The target is a DUF4258 domain-containing protein from Eubacteriales. Its binding site spans helices bearing basic side chains, strands rich in hydrophobic residues, and loops that mix charged and aromatic groups.

Target sequence: MNFDKLKELCRLSRIKWSKHALERMQERNIRRDDVKNCIMHGEIIENYPDDFPHPSCLIYGYTINDRSVIHVVVSCNGENIGIITAYFPDSDEFENDLKTRKR

Starting design, a helical minibinder of 88 residues: MSKERLKEEFDRILRERIRSSRVVRSKEQLERLDRMSDEELRKSLISLFKNGHMYATPELRKAIIKGIETNPEFLELGRRVIRELLSQ

Here is the predicted structure of the unmutated complex.
């Protein structure tokens, strides 16, 4: 995944928010600005080139106001970013750095 | 877990993941799906479930991935589910 391209699309507000993703964000108290902040200032920590219908990646970053660690999974079809999910990571799936997947 | 329950969990999780990842609904994606070989589809389904850490426990994901690798019914079901969701 080309991160410079994702940031460009984010700046242009080319983000598709599916109903399903927005419902998960609401349940988790994650705002759209938190997702945008993660994309603009975060880092890609995993790539999923074989994902269908489009390649996706996991971005590590921070919420905008309280600077909590957040994970955002995005896809890109070349013209728009799709938000697959967003969540506050914990140590169940990730090491204490919240970047390295356990096992 | 029984084979039937495992297929039910596969169906449920795949629907959630595909619904979350659709950025553009198009006939082009249906045509892409129809052109995918079983090997290509298997690789993609495994990728989705490896990456689906917020949809299921690690143990459930591993069991589903083994099903995708070893049981052609998982490929048949996966193709049917994705086609259904792309046609909506």
């Amino acid at each position: 995944m080309n991160f410079d391209k994702l940031k460009e699309l984010c700046r242009l507000s080319r983000i598709k928010w599916s109903k399903h993703a927005l419902e998960r964000m609401q349940e988790r108290n994650i705002r759209r600005d938190d997702v945008k902040n993660c994309i603009m200032h975060g880092e890609i920590i995993e790539n999923y080139p074989d994902d269908f219908p489009h390649p996706s990646c996991l971005i590590y970053g921070y919420t905008i106001n309280d600077r909590s660690v957040i994970h955002v999974v995005v896809s890109c079809n070349g013209e728009n970013i799709g938000i697959i999910t967003a969540y506050f990571p914990d140590s169940d799936e990730f090491e204490n750095d919240l970047k390295t997947r356990k096992r | 877990m029984s084979k039937e329950r495992l297929k039910e969990e596969f169906d449920r999780i795949l629907r959630e993941r595909i619904r979350s990842s659709r950025v553009v609904r198009s006939k082009e994606q249906l045509e892409r799906l129809d052109r995918m070989s079983d090997e290509e589809l298997r690789k993609s389904l495994i990728s989705l479930f490896k990456n689906g850490h917020m949809y299921a426990t690690p143990e459930l994901r591993k069991a589903i991935i083994k099903g995708i690798e070893t049981n052609p019914e998982f490929l048949e079901l996966g193709r049917r589910v994705i086609r259904e969701l792309l046609s909506q």

All structures and binding effects described here are predicted by computation, and none is measured. Each design is compared with the parent sequence, the best one so far.

## Design 1: R32F

Problem: What does R32F, in binder helix 2, do?

Solution: Predicted affinity holds steady, and Arg32 stays. Phenylalanine still rests against target Phe52 but gives up arginine's hydrogen bond to the backbone of target Pro53. Aromatic packing may offset that loss.

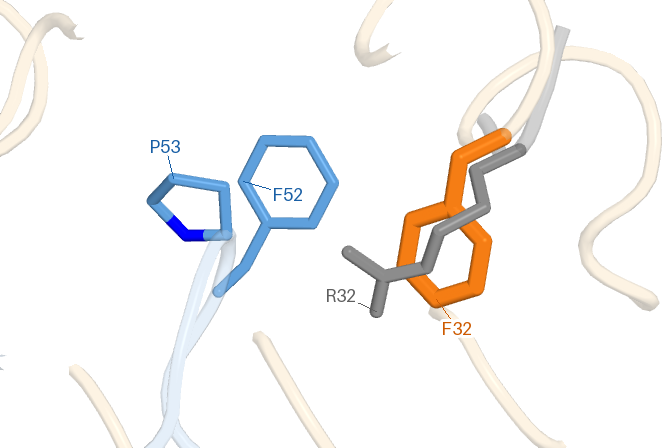
R32F beside target Phe52 and Pro53, with the old side chain gray, the new one orange and target residues blue. The close-ups each come from a single predicted structure, whose polar contacts are dashed; the text follows the consensus of the predictions, so the two can differ.

## Design 2: L33W

Problem: How does L33W, next along helix 2, fare?

Solution: Predicted affinity falls sharply. Leucine lies against target Phe52, whereas the tryptophan variant cannot be placed reliably. The larger ring may be hard to accommodate here.

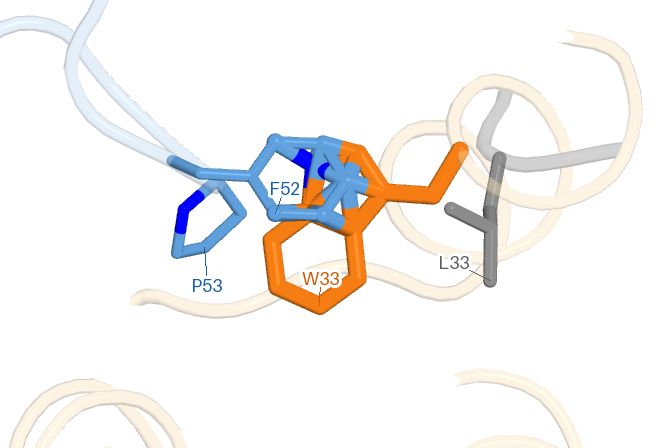
L33W near target Phe52 and Pro53.

## Design 3: R17E

Problem: What follows from the charge reversal R17E in helix 1?

Solution: There is a large fall in predicted affinity. Arginine forms a salt bridge with target Asp51 and touches target Ile84. With glutamate, no dependable binding arrangement emerges, plausibly because the two acids repel.

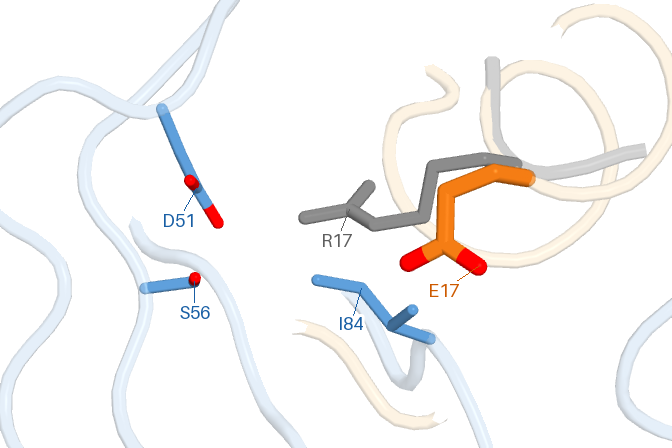
R17E overlaid on the parent's pose, with target Asp51, Ser56 and Ile84.

## Design 4: S44V

Problem: How does the binder respond to S44V in helix 3?

Solution: Predicted affinity rises, and S44V enters the parent sequence. Serine's hydrogen bond to the backbone of target Asp50 gives way to valine's contact with target Phe52. Covering that nonpolar ring is probably worth more than the bond.

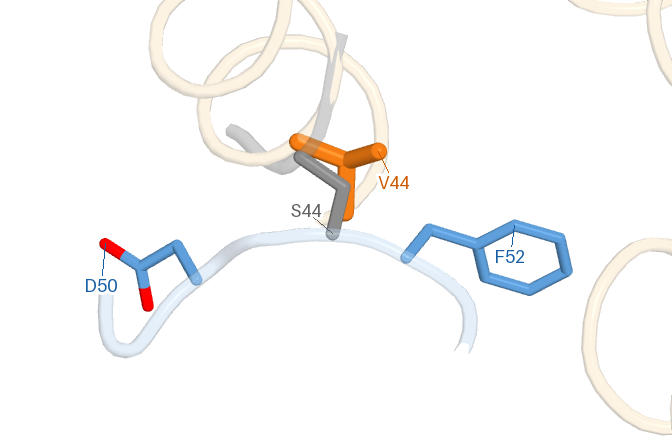
S44V beside target Asp50 and Phe52.

## Design 5: Q29L

Problem: What is the effect of Q29L in helix 2?

Solution: The replacement brings a rise in predicted affinity and is kept. Glutamine touches only target Pro53, while leucine also reaches target Phe52. The added hydrophobic contact seems to outweigh a hydrogen bond lost between binder His53 and target Arg101.

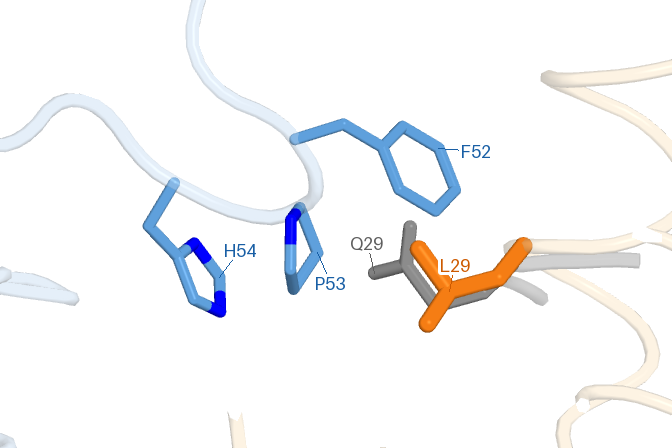
Q29L with target Phe52, Pro53 and His54.

## Design 6: R61N

Problem: What happens with R61N in helix 4?

Solution: Predicted affinity falls. Arginine pairs with target Glu93 despite lying near the positive target Arg101, and the shorter, neutral asparagine makes no lasting contact. The salt bridge apparently matters more than the repulsion.

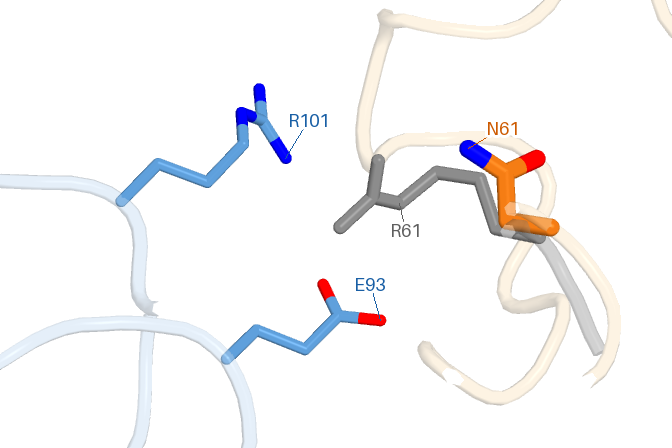
R61N near target Glu93 and Arg101.

## Design 7: R32D

Problem: How does R32D in helix 2 compare with the parent sequence?

Solution: Predicted affinity falls steeply. Arginine covers target Phe52 and Pro53 and bonds to the proline's backbone; with aspartate, the binder's placement is uncertain. Since phenylalanine is tolerated, the likely trouble is a short acid beside a nonpolar patch.

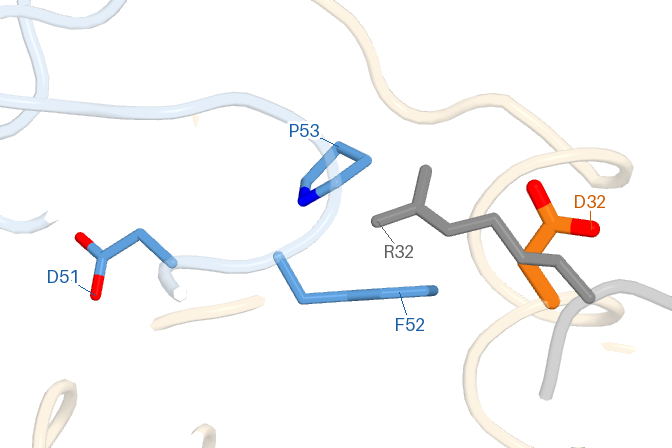
R32D overlaid on the parent's pose, with target Asp51, Phe52 and Pro53.

## Design 8: S20R

Problem: What does S20R do in helix 1?

Solution: A large fall in predicted affinity follows. Serine sits against target Ile84, but arginine meets target His20 instead, and binder Arg22 leaves target Lys16. The site may have room only for a small residue.

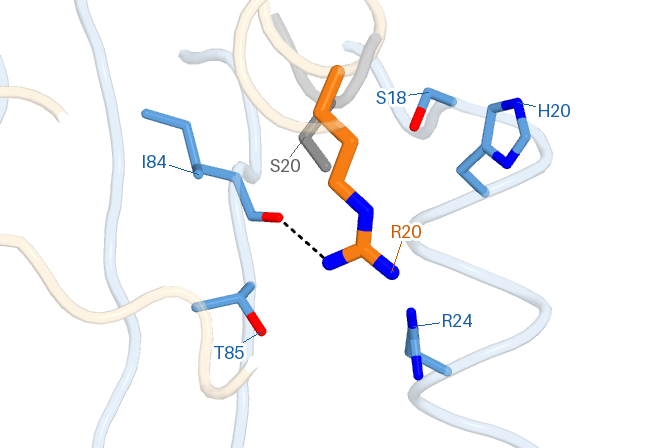
S20R among target Ser18, His20, Arg24, Ile84 and Thr85.

## Design 9: S20D and Y55E

Problem: What comes of combining S20D in helix 1 with Y55E in helix 3?

Solution: Predicted affinity falls sharply. Aspartate trades serine's contact with target Ile84 for a hydrogen bond to target His20, and glutamate turns tyrosine's packing against target Arg24 into a salt bridge. Binder Arg22 and Ser47 lose contacts too. The new pairings may not repay the cost of removing water from the acids, but neither replacement can be blamed alone.

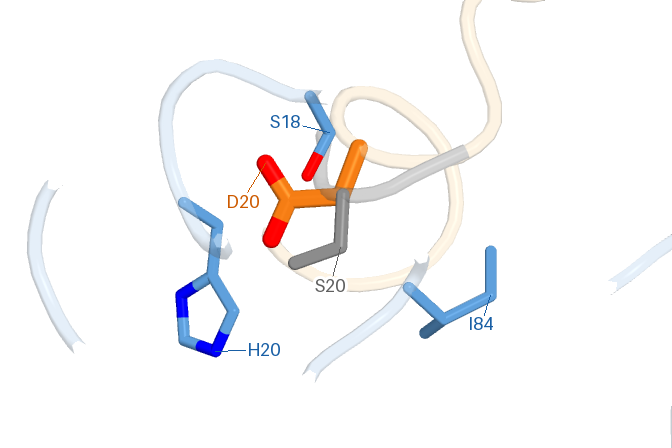
S20D with target Ser18, His20 and Ile84.

## Design 10: S47N

Problem: How does S47N in helix 3 turn out?

Solution: It causes a steep fall in predicted affinity. Serine nestles against target Asp50 and Asp51, hydrogen bonding to the latter's side chain and backbone. Asparagine only grazes Asp50, suggesting that the longer amide cannot match this geometry.

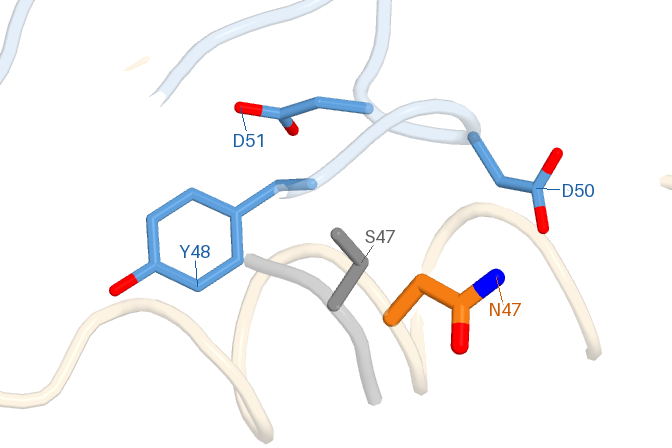
S47N beside target Tyr48, Asp50 and Asp51.

## Design 11: L48H

Problem: What is the result of L48H in helix 3?

Solution: Predicted affinity falls. Leucine only brushes target Asp51 and Phe52, while histidine lies against both and hydrogen bonds to the Phe52 backbone. Losses elsewhere may outweigh this: binder Ser47 gives up some contact with Asp51, and binder Lys62 loses its bond to the backbone of target Arg103.

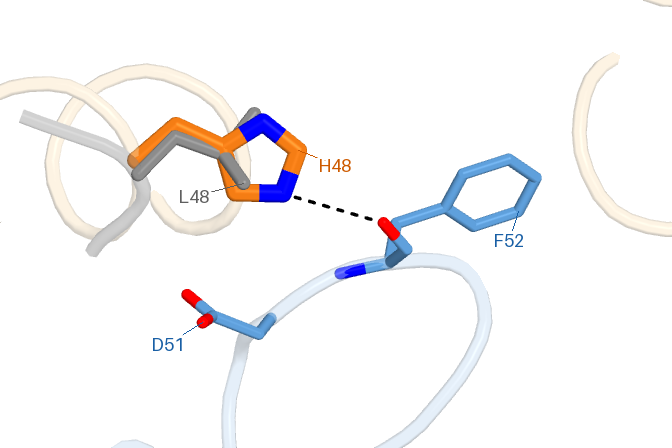
L48H with target Asp51 and Phe52.

## Design 12: L48Y

Problem: What is the result of L48Y at the same position?

Solution: Predicted affinity rises, so L48Y joins the parent sequence. Tyrosine turns leucine's glancing contact into packing against target Asp51 and Phe52, plus a hydrogen bond to the Phe52 backbone. Histidine does likewise, so these contacts do not explain the difference. Perhaps the larger ring covers the loop better.

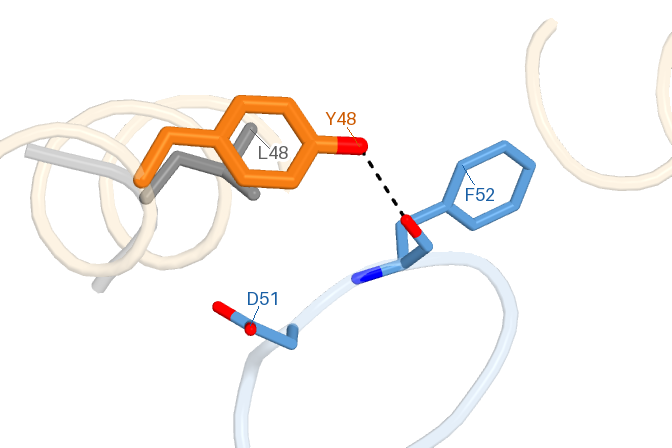
L48Y with target Asp51 and Phe52.

## Design 13: Y55A

Problem: How does Y55A in helix 3 fare?

Solution: The outcome is a fall in predicted affinity. Tyrosine lies along target Arg24 and Arg28 and hydrogen bonds to the latter, whereas alanine has no persistent contact. Whether that loss causes the fall is uncertain.

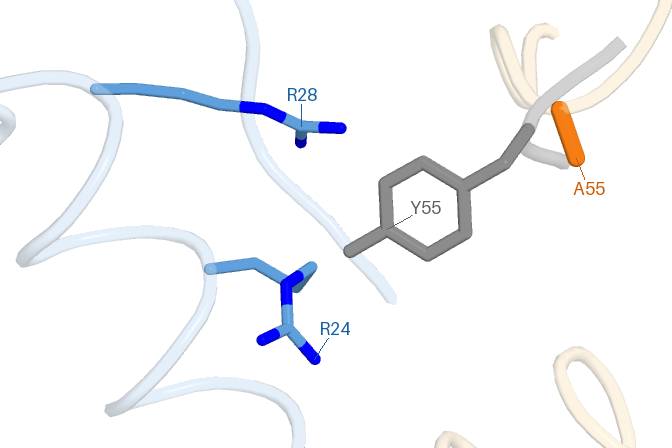
Y55A near target Arg24 and Arg28.

## Design 14: Y55Q

Problem: How does Y55Q fare there?

Solution: Predicted affinity is essentially unchanged, and Tyr55 stays. Glutamine also lets go of target Arg24 and Arg28, so those contacts alone cannot explain alanine's result. New contacts from binder Asn51 to target Val73 and binder His53 to target Phe94 may compensate.

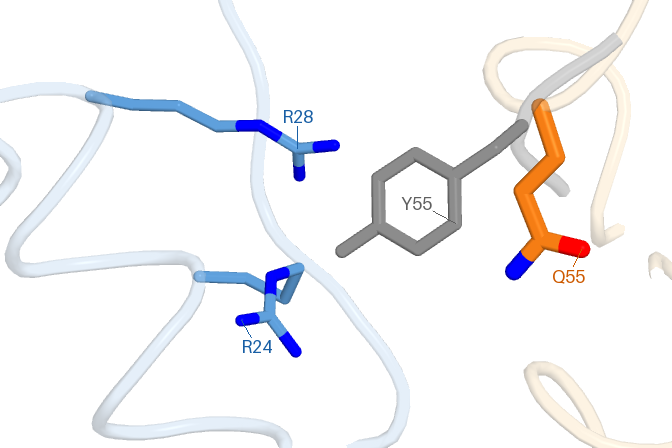
Y55Q near target Arg24 and Arg28.

## Design 15: G52M and M54A

Problem: What do G52M and M54A do together in helix 3?

Solution: Predicted affinity rises, and both are carried forward. Binder position 52 shifts from skimming target Tyr87 and Arg101 to skimming target Ile84. Binder Ala54 settles against Tyr87, while the parent's Met54 has no stable partner, and binder Glu16 gains contact with target His20 and a salt bridge to target Arg24. The binder may seat better, though neither replacement can be credited alone.

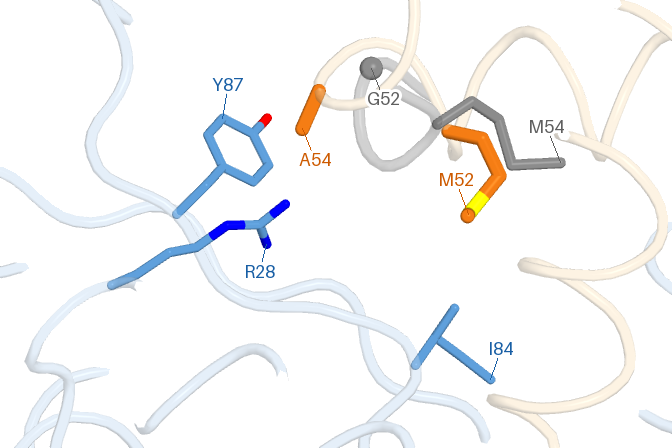
G52M and M54A, with the old binder overlaid on the new pose, near target Arg28, Ile84 and Tyr87.

## Design 16: Y48Q

Problem: What follows from Y48Q in binder helix 3?

Solution: Predicted affinity falls a long way. Glutamine keeps tyrosine's contact with target Asp51 and its bond to the backbone of target Phe52, but no longer packs against that phenylalanine. Binder helix 1 loses contacts as well. The hydrogen bond alone appears insufficient.

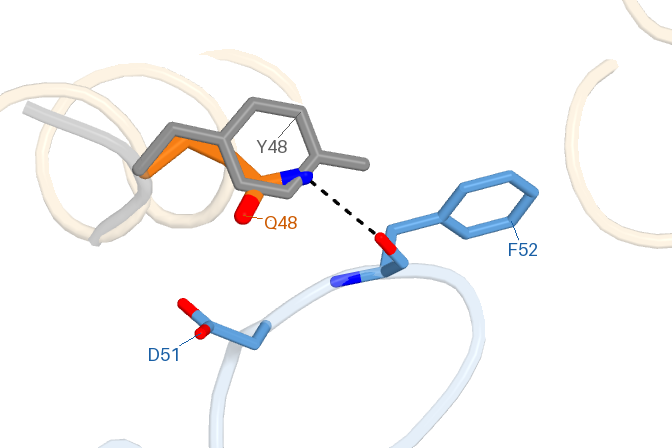
Y48Q beside target Asp51 and Phe52.

## Design 17: L33W

Problem: What does L33W in helix 2 do in the current parent sequence?

Solution: Predicted affinity falls, though less than in Design 2. Tryptophan presses against target Phe52, which leucine now hardly reaches. However, binder Arg32 loses its bond to target Pro53 and binder Glu16 its salt bridge, suggesting that the bulk shifts the interface.

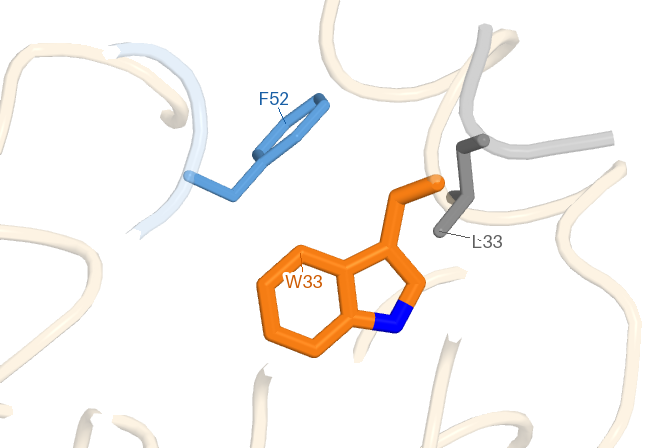
L33W beside target Phe52.

## Design 18: E16D

Problem: How does the binder respond to E16D in helix 1?

Solution: With this replacement, predicted affinity falls. Both acids touch and hydrogen bond to target His20, but only glutamate forms the salt bridge with target Arg24. Aspartate is probably too short to reach both.

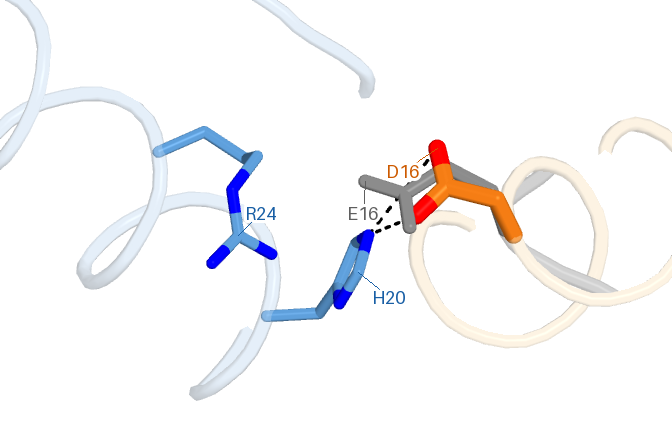
E16D with target His20 and Arg24.

## What the target wants

The best overall is Design 15, which carries Q29L, S44V, L48Y, G52M and M54A and has far higher predicted affinity than the start. Its interface is modelled with confidence.

Final sequence: MSKERLKEEFDRILRERIRSSRVVRSKELLERLDRMSDEELRKVLISYFKNMHAYATPELRKAIIKGIETNPEFLELGRRVIRELLSQ

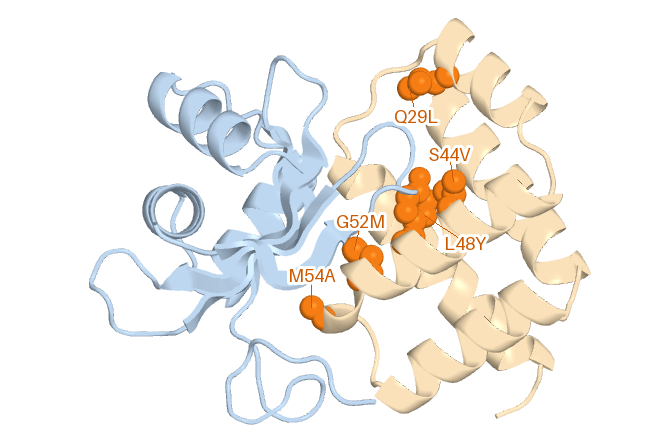
The final complex, with the target pale blue, the binder pale orange and side chains that differ from the start as orange spheres.

The predictions favor nonpolar cover for the target's Phe52 and Pro53 loop: leucine at binder position 29, valine at 44 and tyrosine at 48, with arginine or phenylalanine at 32. They also favor well-placed polar partners, with binder Arg17 and Ser47 meeting target Asp51, binder Glu16 reaching target His20 and Arg24, and binder Arg61 pairing with target Glu93. Near the target's strands, they prefer a small serine at binder position 20, and Met52 together with Ala54. Binder position 55 accepts tyrosine or glutamine.

In the binder, the predictions disfavor acids at 17 or 32, arginine at 20, and acids at 20 and 55 together. They also argue against tryptophan at 33, asparagine at 47, histidine or glutamine at 48, alanine at 55, and shorter side chains that break the salt bridges at 16 or 61.